# Shaping a nanobody against a Prevotellaceae ABC transporter

The binder covers a surface near the C-terminal end of the target sequence, where a β-strand lies beside a short helix and hydrophobic side chains mix with charged ones. The target is an ABC transporter from Prevotellaceae, possibly a single domain of it, and the binder is a 123-residue nanobody.

Target sequence: MLELNDVVVEGASKTVSMMAKEGEVTCLTGDSREVRSHLLLAMLGLSPVRSGFISIDGEPLNRQTVKTLRRMMAYVPEELVADGEVTVYEPPTVQEVFEWKENRDAAISNGLLEEEIRRTMAPRKKAQLLAVAVLRKRPILLVDQPHVLSADYLRQQARDGHIVIVSSDDEEILRVSDNVIEL

Starting nanobody: QVQLVESGGGLVQAGGSLRLSCAASGRGSRFFARAWFRQAPGKEREFVAAVILQRLTIYADSVKGRFTISRDNAKNTVFLQMNSLKPEDTAVYYCAASLGSFSRNFLTQDFYWGQGTQVTVSS

Predicted starting complex, target first:
Amino acid sequence: MLELNDVVVEGASKTVSMMAKEGEVTCLTGDSREVRSHLLLAMLGLSPVRSGFISIDGEPLNRQTVKTLRRMMAYVPEELVADGEVTVYEPPTVQEVFEWKENRDAAISNGLLEEEIRRTMAPRKKAQLLAVAVLRKRPILLVDQPHVLSADYLRQQARDGHIVIVSSDDEEILRVSDNVIEL
Amino acid sequence: QVQLVESGGGLVQAGGSLRLSCAASGRGSRFFARAWFRQAPGKEREFVAAVILQRLTIYADSVKGRFTISRDNAKNTVFLQMNSLKPEDTAVYYCAASLGSFSRNFLTQDFYWGQGTQVTVSS
């Protein structure tokens, strides 16, 4: 279970309290995409929490725990670049998201040949396949404004026992969500 | 303070119809979500239907195609039209409202709750 207790992040006008459980899809929605992205990055310990706290299975997310807790998470940013480069919407760069790079390398070792991704697939399919490969081995899935992952795919990940947290205004994603939080 | 008052419950034969109403009072604020939940004897409270973002309707699979949620914004009232009722629909029906979140599986977080209205469907 991932839990937010009165959390405020950069740009937020209000506090967020929520519980995201295994088997559930939780959707962050509302007008400020940047606030939603900051909140997802705060769950990874990559963006500051101005007040409140985040915990995972009762373990507080802080400087002592962040590296261990981040290994429980997979993160798919809005733009997962098809040519092997990752563009994080804002901030940080791919180099600052150490665990994201590790997830990408694990996806390649799980049967996706990098050469096949580059040569034989349209860029959209490459991005979709990479996103799927990144997500499948972590208990907590964080997805920012998905363009290549369907609502049915996200719901199936929850049915498979994952905690799924998605930032989206897509009505089909909203319909499959067990929890919806307006930011 | 928000107060929610349900009405329209009662006894109905299987295959019949019933319309529940939930009037909200106390605040003039826009609600993020208006929802119906139900609780049968010996069971946990379960989600039935909701309107979120004042436009998106969501239904539990067990009531899809039979129940319709709607609203009258001028009266700050939501309705649940229940058609093709079954004995399994027998429960206390609760309306709920929230200011900034919605959950199918959370019974008490961020929801204001009504007192409930009994619906009994006889065979």

All structures and binding effects here come from computation, not experiment. Numbering is sequential along each chain and follows no antibody scheme. Each round mutates the parent sequence, the best design so far.

Initially, the binder's CDR3 follows the target strand, with G100, F102 and R104 forming backbone hydrogen bonds to target E182, V180 and D178, respectively. CDR1 rests F32 on the same strand, while CDR2 meets the helix.

## Round 1: S101→N + F102→L + S103→N

Predicted affinity falls sharply. In the parent sequence, these CDR3 residues contact target I181, V180 and N179. The variant sits differently, with the mutated residues only grazing target G45, L46, R70 and Y89, which suggests that this segment helps select the site.

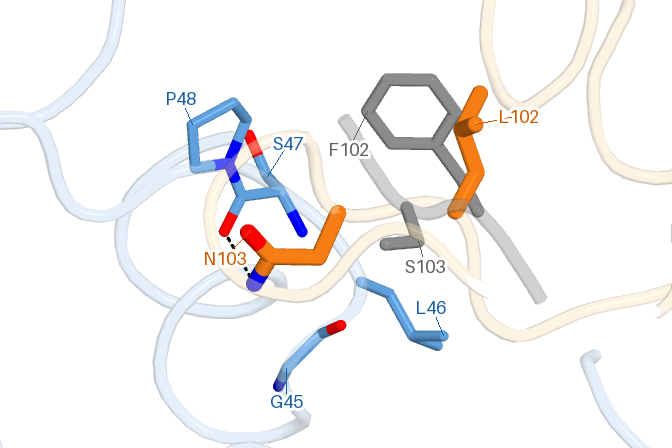
F102→L and S103→N near target G45, L46 and S47, with the old binder overlaid on the new pose (old side chains gray, new orange, target blue). Each close-up shows one of several predicted models, with close polar atoms joined by dashes; only those that persist from model to model count as bonds in the text.

## Round 2: G100→N + S101→F + N105→Y

This variant ranks worse. The nanobody again shifts, giving up the hydrogen bonds from G100 to target E182 and from N105 to target E24. Its new rings, F101 and Y105, lie against target Y89 and R63, apparently without making up the loss.

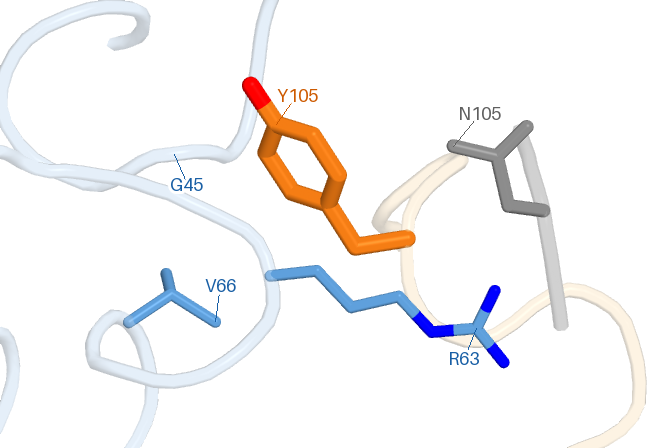
N105→Y near target G45, R63 and V66, with the old binder overlaid on the new pose.

## Round 3: F32→S + G100→A + F102→S + R104→Y

These mutations are expected to hurt badly. Serines replace both phenylalanines covering target V180, and tyrosine replaces the arginine that bonds to the backbone of target R175 and S177. The binder adopts another pose, plausibly because it loses hydrophobic and polar anchors together.

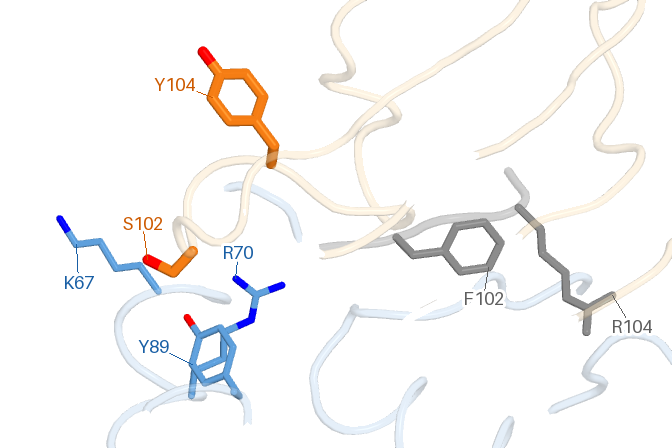
R104→Y and F102→S near target K67, R70 and Y89, with the old binder overlaid on the new pose.

## Round 4: L53→N + L56→I + G100→L + S103→D

The result is a much poorer predicted binder, with no reliable placement on the target. Leucine may hinder the backbone pairing of binder G100 with target E182. Aspartate also puts negative charge where binder S103 bonded to target N179, beside acidic D178.

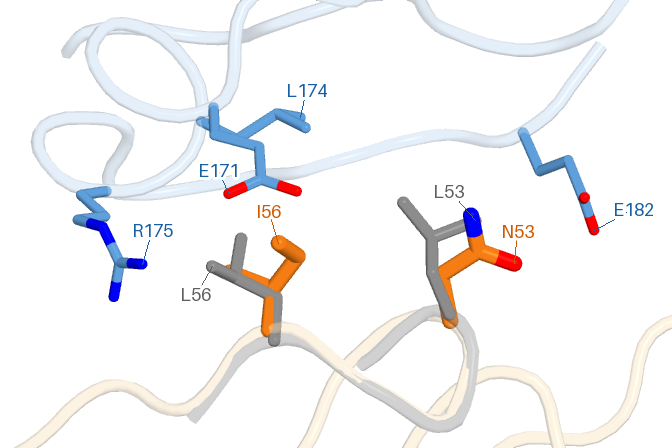
L56→I and L53→N, superimposed on the parent pose, near target E171, L174, R175 and E182.

## Round 5: I52→V + I58→K + R104→Y + N105→D

The combination is predicted to impair binding severely, and no dependable complex emerges. It shortens binder I52, which touched target V180, and replaces the hydrogen-bonding side chains of binder R104 and N105. Any of these changes could contribute.

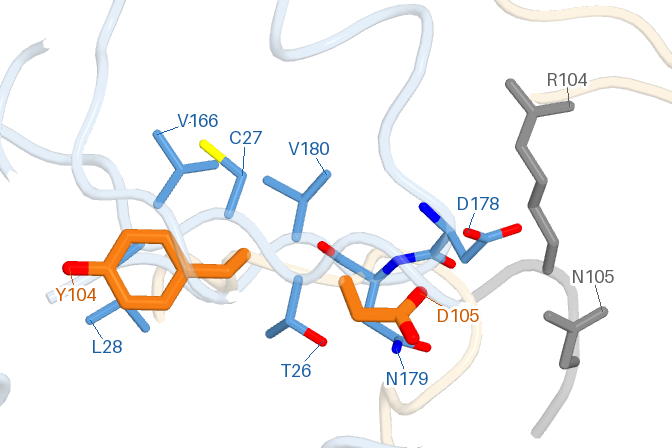
R104→Y and N105→D, superimposed on the parent pose, near target D178, N179 and V180.

## Round 6: L53→R + S101→T + F106→A

Predicted affinity rises, and this variant becomes the parent sequence. Binder L53 only brushed target L174 and E182, whereas R53 forms salt bridges with target D169 and E182, and both touches and hydrogen-bonds to T29. A long cationic side chain suits this acidic patch, although its contribution is not isolated.

Binder T101 keeps the contact with target I181, and position 106 still has no lasting partner. Elsewhere, binder I58 settles against target R175, while N105 loses its bond to target E24.

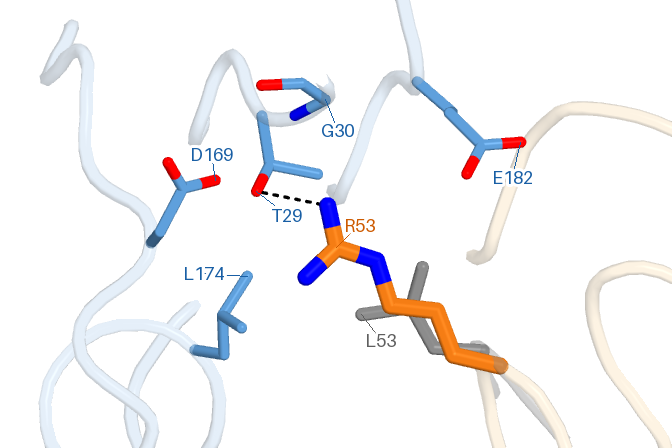
L53→R among target T29, D169, L174 and E182.

## Round 7: T101→G + S103→L + R104→L

The variant ranks far worse and cannot be placed reliably. Leucine side chains cannot reproduce the hydrogen bonds from binder S103 to target N179, or from R104 to target R175 and S177, which may explain the decline.

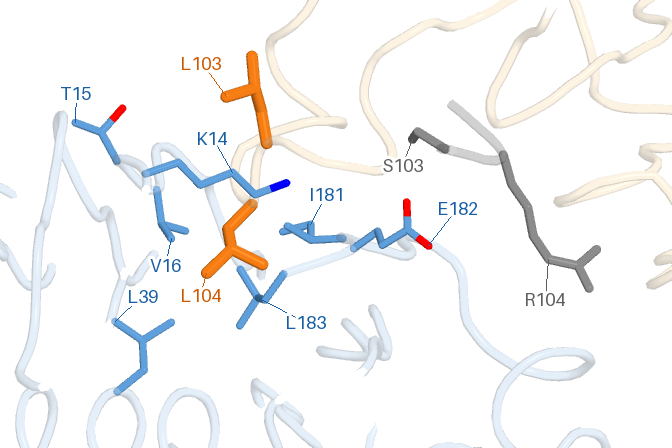
R104→L and S103→L, superimposed on the parent pose, near target K14, T15, V16 and I181.

## Round 8: F32→M + G100→Y + T101→E + S103→Q

Predicted affinity drops steeply, leaving the pose uncertain. Small CDR3 residues that lay against target E182, I181 and N179 all grow, possibly crowding the strand. The binder also loses the F32 ring from target V180 and E182.

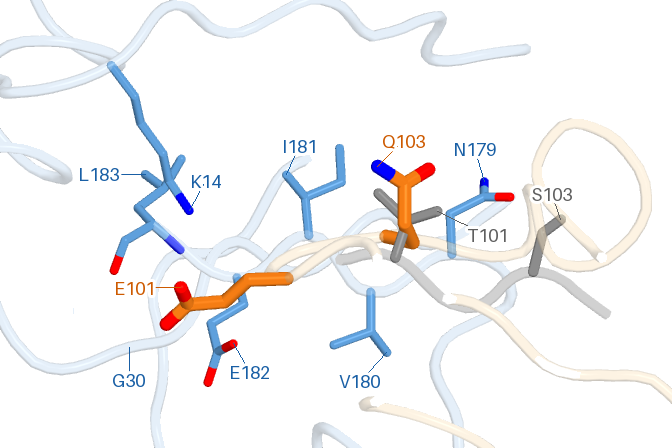
S103→Q and T101→E, superimposed on the parent pose, near target N179, V180, I181 and E182.

## Round 9: F32→P + L56→N + F102→L

This set is expected to hurt greatly and yields no convincing complex. It removes both aromatic rings from target V180 and puts a polar amide where binder L56 met target E171 and L174. Reduced hydrophobic contact is a likely cause.

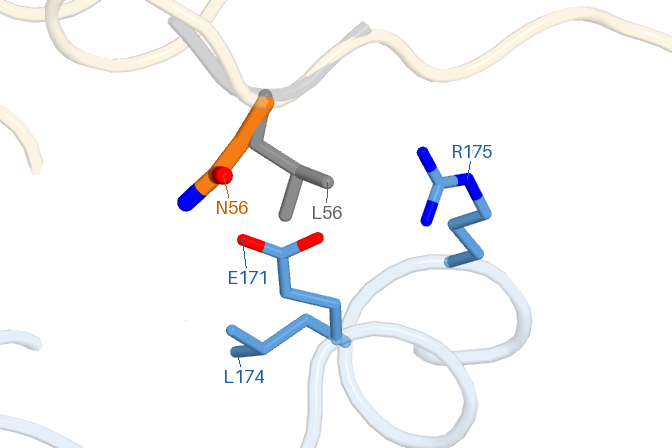
L56→N, superimposed on the parent pose, near target E171, L174 and R175.

## Round 10: Q54→G + L56→V + T101→S

These mutations are predicted to improve binding and are carried forward. Binder V56 stays hydrophobic and touches target R175 as well as E171 and L174. Binder S101 still meets target I181, and position 54 remains without a stable contact.

Binder F32 takes over from R53 in packing against target T29, and R53 loses its salt bridge to target E182. This mixed exchange points to no single cause.

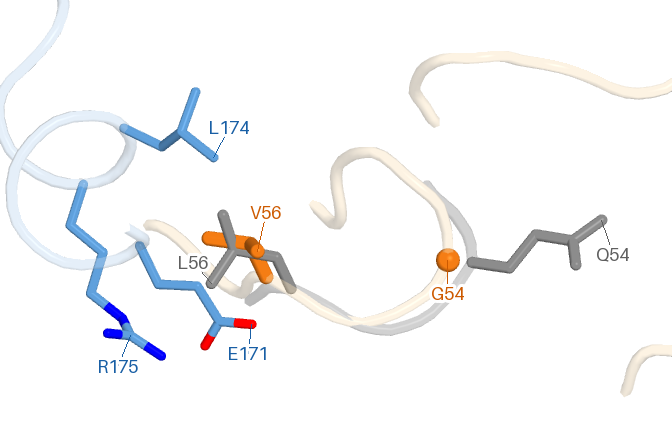
L56→V and Q54→G with target E171, L174 and R175.

## Round 11: F32→L + V56→T + R104→D

The variant is a far poorer predicted binder, without a settled pose. Aspartate cannot donate the hydrogen bonds that binder R104 offered the target backbone, and it may be repelled by target D178. The other mutations may disturb packing on the strand and helix.

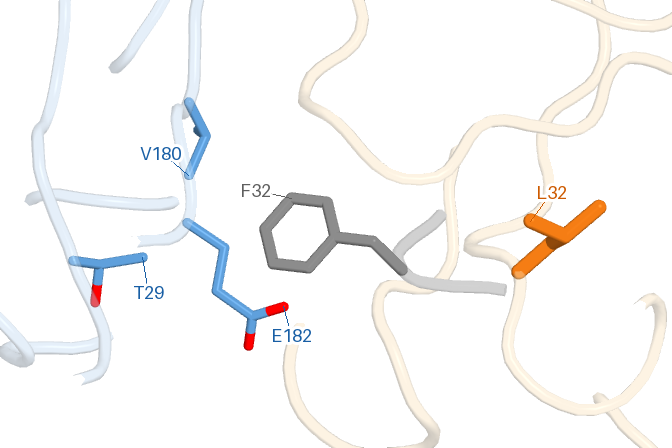
F32→L, superimposed on the parent pose, near target T29, V180 and E182.

## Round 12: R53→E + G100→A + R104→S

Predicted affinity falls a long way, and the placement is unreliable. Glutamate puts a like charge where binder R53 paired with target D169. Serine probably lacks the reach of binder R104 toward target R175 and S177, while alanine may strain the backbone pairing with target E182.

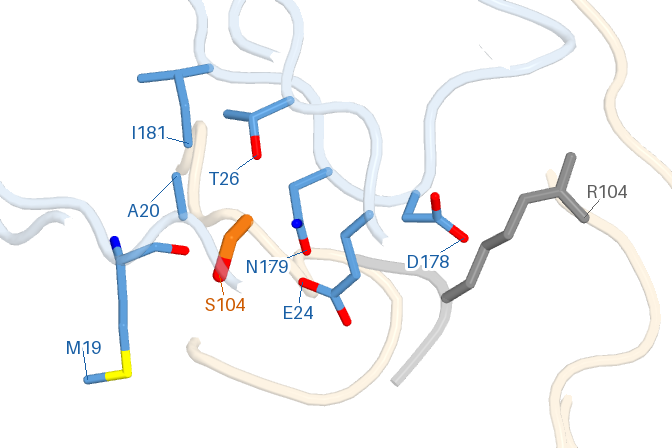
R104→S, superimposed on the parent pose, near target E24, D178 and N179.

## Round 13: T57→K + I58→L + S101→P + F102→Y

This design ranks much worse, with no trustworthy pose. Proline may distort CDR3 beside target I181, and tyrosine adds a hydroxyl to the ring covering target V180. The CDR2 mutations also alter residues that held target R175.

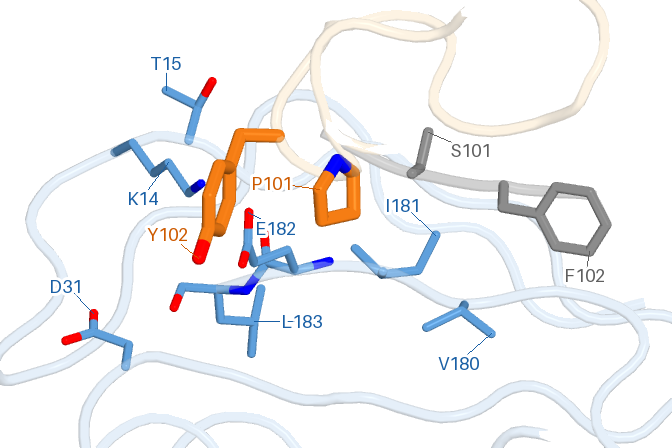
F102→Y and S101→P, superimposed on the parent pose, near target V180, I181 and E182.

## Round 14: R30→N + R53→G + V56→L

Predicted affinity is essentially unchanged, so the parent sequence stays. Binder G53 gives up the bonds to target T29 and D169, and F32 also loses target T29. Binder L56 keeps the helix contacts of valine, while position 30 has no steady partner either way. The R53 salt bridge therefore seems dispensable, unless the other mutations compensate.

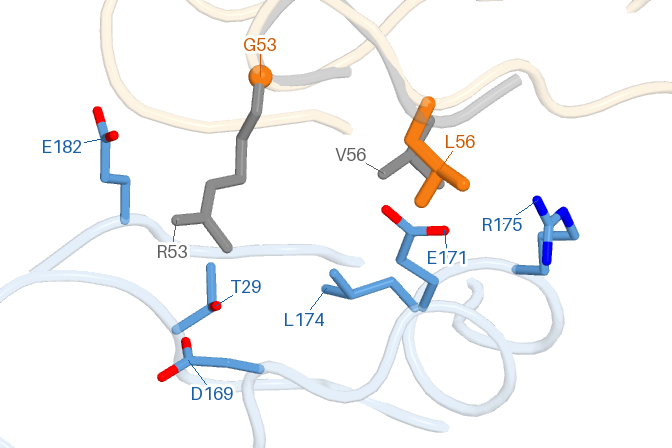
V56→L and R53→G with target T29, D169, E171, L174 and R175.

## Round 15: T57→E + I58→E + F102→M

The changes are predicted to impair binding heavily, and no clear pose results. Binder T57 and I58 contacted target R175, which glutamates might seem to suit, but the surrounding surface is acidic. Repulsion could contribute, as could losing the F102 ring from target V180.

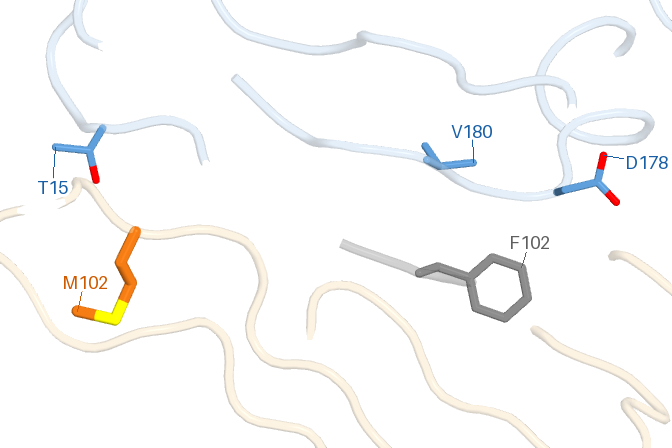
F102→M, superimposed on the parent pose, near target T15, D178 and V180.

## Round 16: G28→T + S101→T + T108→N + F111→Y

This variant ranks better and becomes the parent sequence. Binder positions 28 and 111 have no stable target contact before or after. Binder T101 only skims target V180 and I181, where serine packed against I181, and N108 loses faint contacts with target K21 and N179. Binder I52 newly reaches target L174, but the contacts do not clearly explain the gain.

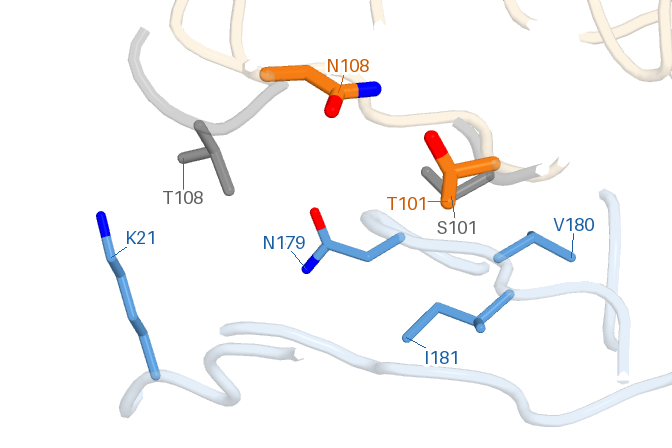
S101→T and T108→N with target K21, N179, V180 and I181.

## Round 17: F32→Y + I58→F + F102→Q

These mutations are expected to hurt severely, and the complex becomes ill-defined. Both phenylalanines over target V180 give way to more polar residues, which probably suit a valine less well. A bulkier binder residue 58 may also fit poorly against target R175.

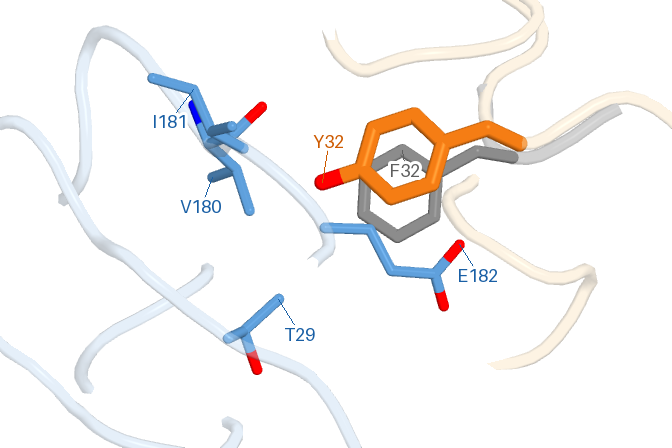
F32→Y, superimposed on the parent pose, near target T29, V180 and E182.

## G28→T + L53→R + Q54→G + L56→V + F106→A + S101→T + T108→N + F111→Y: the accumulated mutations

The best design is that of round 16, which builds on rounds 6 and 10. It ranks far better than the starting nanobody, and its interface is predicted with confidence.

Final nanobody: QVQLVESGGGLVQAGGSLRLSCAASGRTSRFFARAWFRQAPGKEREFVAAVIRGRVTIYADSVKGRFTISRDNAKNTVFLQMNSLKPEDTAVYYCAASLGTFSRNALNQDYYWGQGTQVTVSS

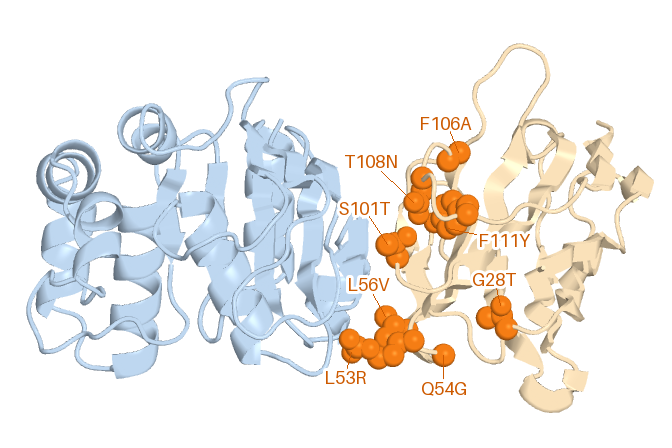
The whole final complex, with the target pale blue, the binder pale orange and side chains that differ from the start as orange spheres.

## What this target wants from a binder

The predictions favor a CDR3 that pairs its backbone with target D178, V180 and E182. The preferred loop has glycine at 100, serine or threonine at 101, phenylalanine at 102, serine at 103 to bond with target N179, and arginine at 104 to reach the backbone of target R175 and S177. Binder F32 and I52 complete the hydrophobic cover over target V180.

Along the helix, the favored designs keep binder R55 paired with target E171, valine or leucine at 56 against target L174, and T57 and I58 against target R175. Arginine at binder position 53 complements target D169 but appears optional.

The predictions disfavor combinations that enlarge the small CDR3 residues substantially, replace binder F32, F102 or R104, or bring acidic side chains to this surface. Because every round changes several residues, these preferences are inferred from patterns, and no single mutation has an isolated effect.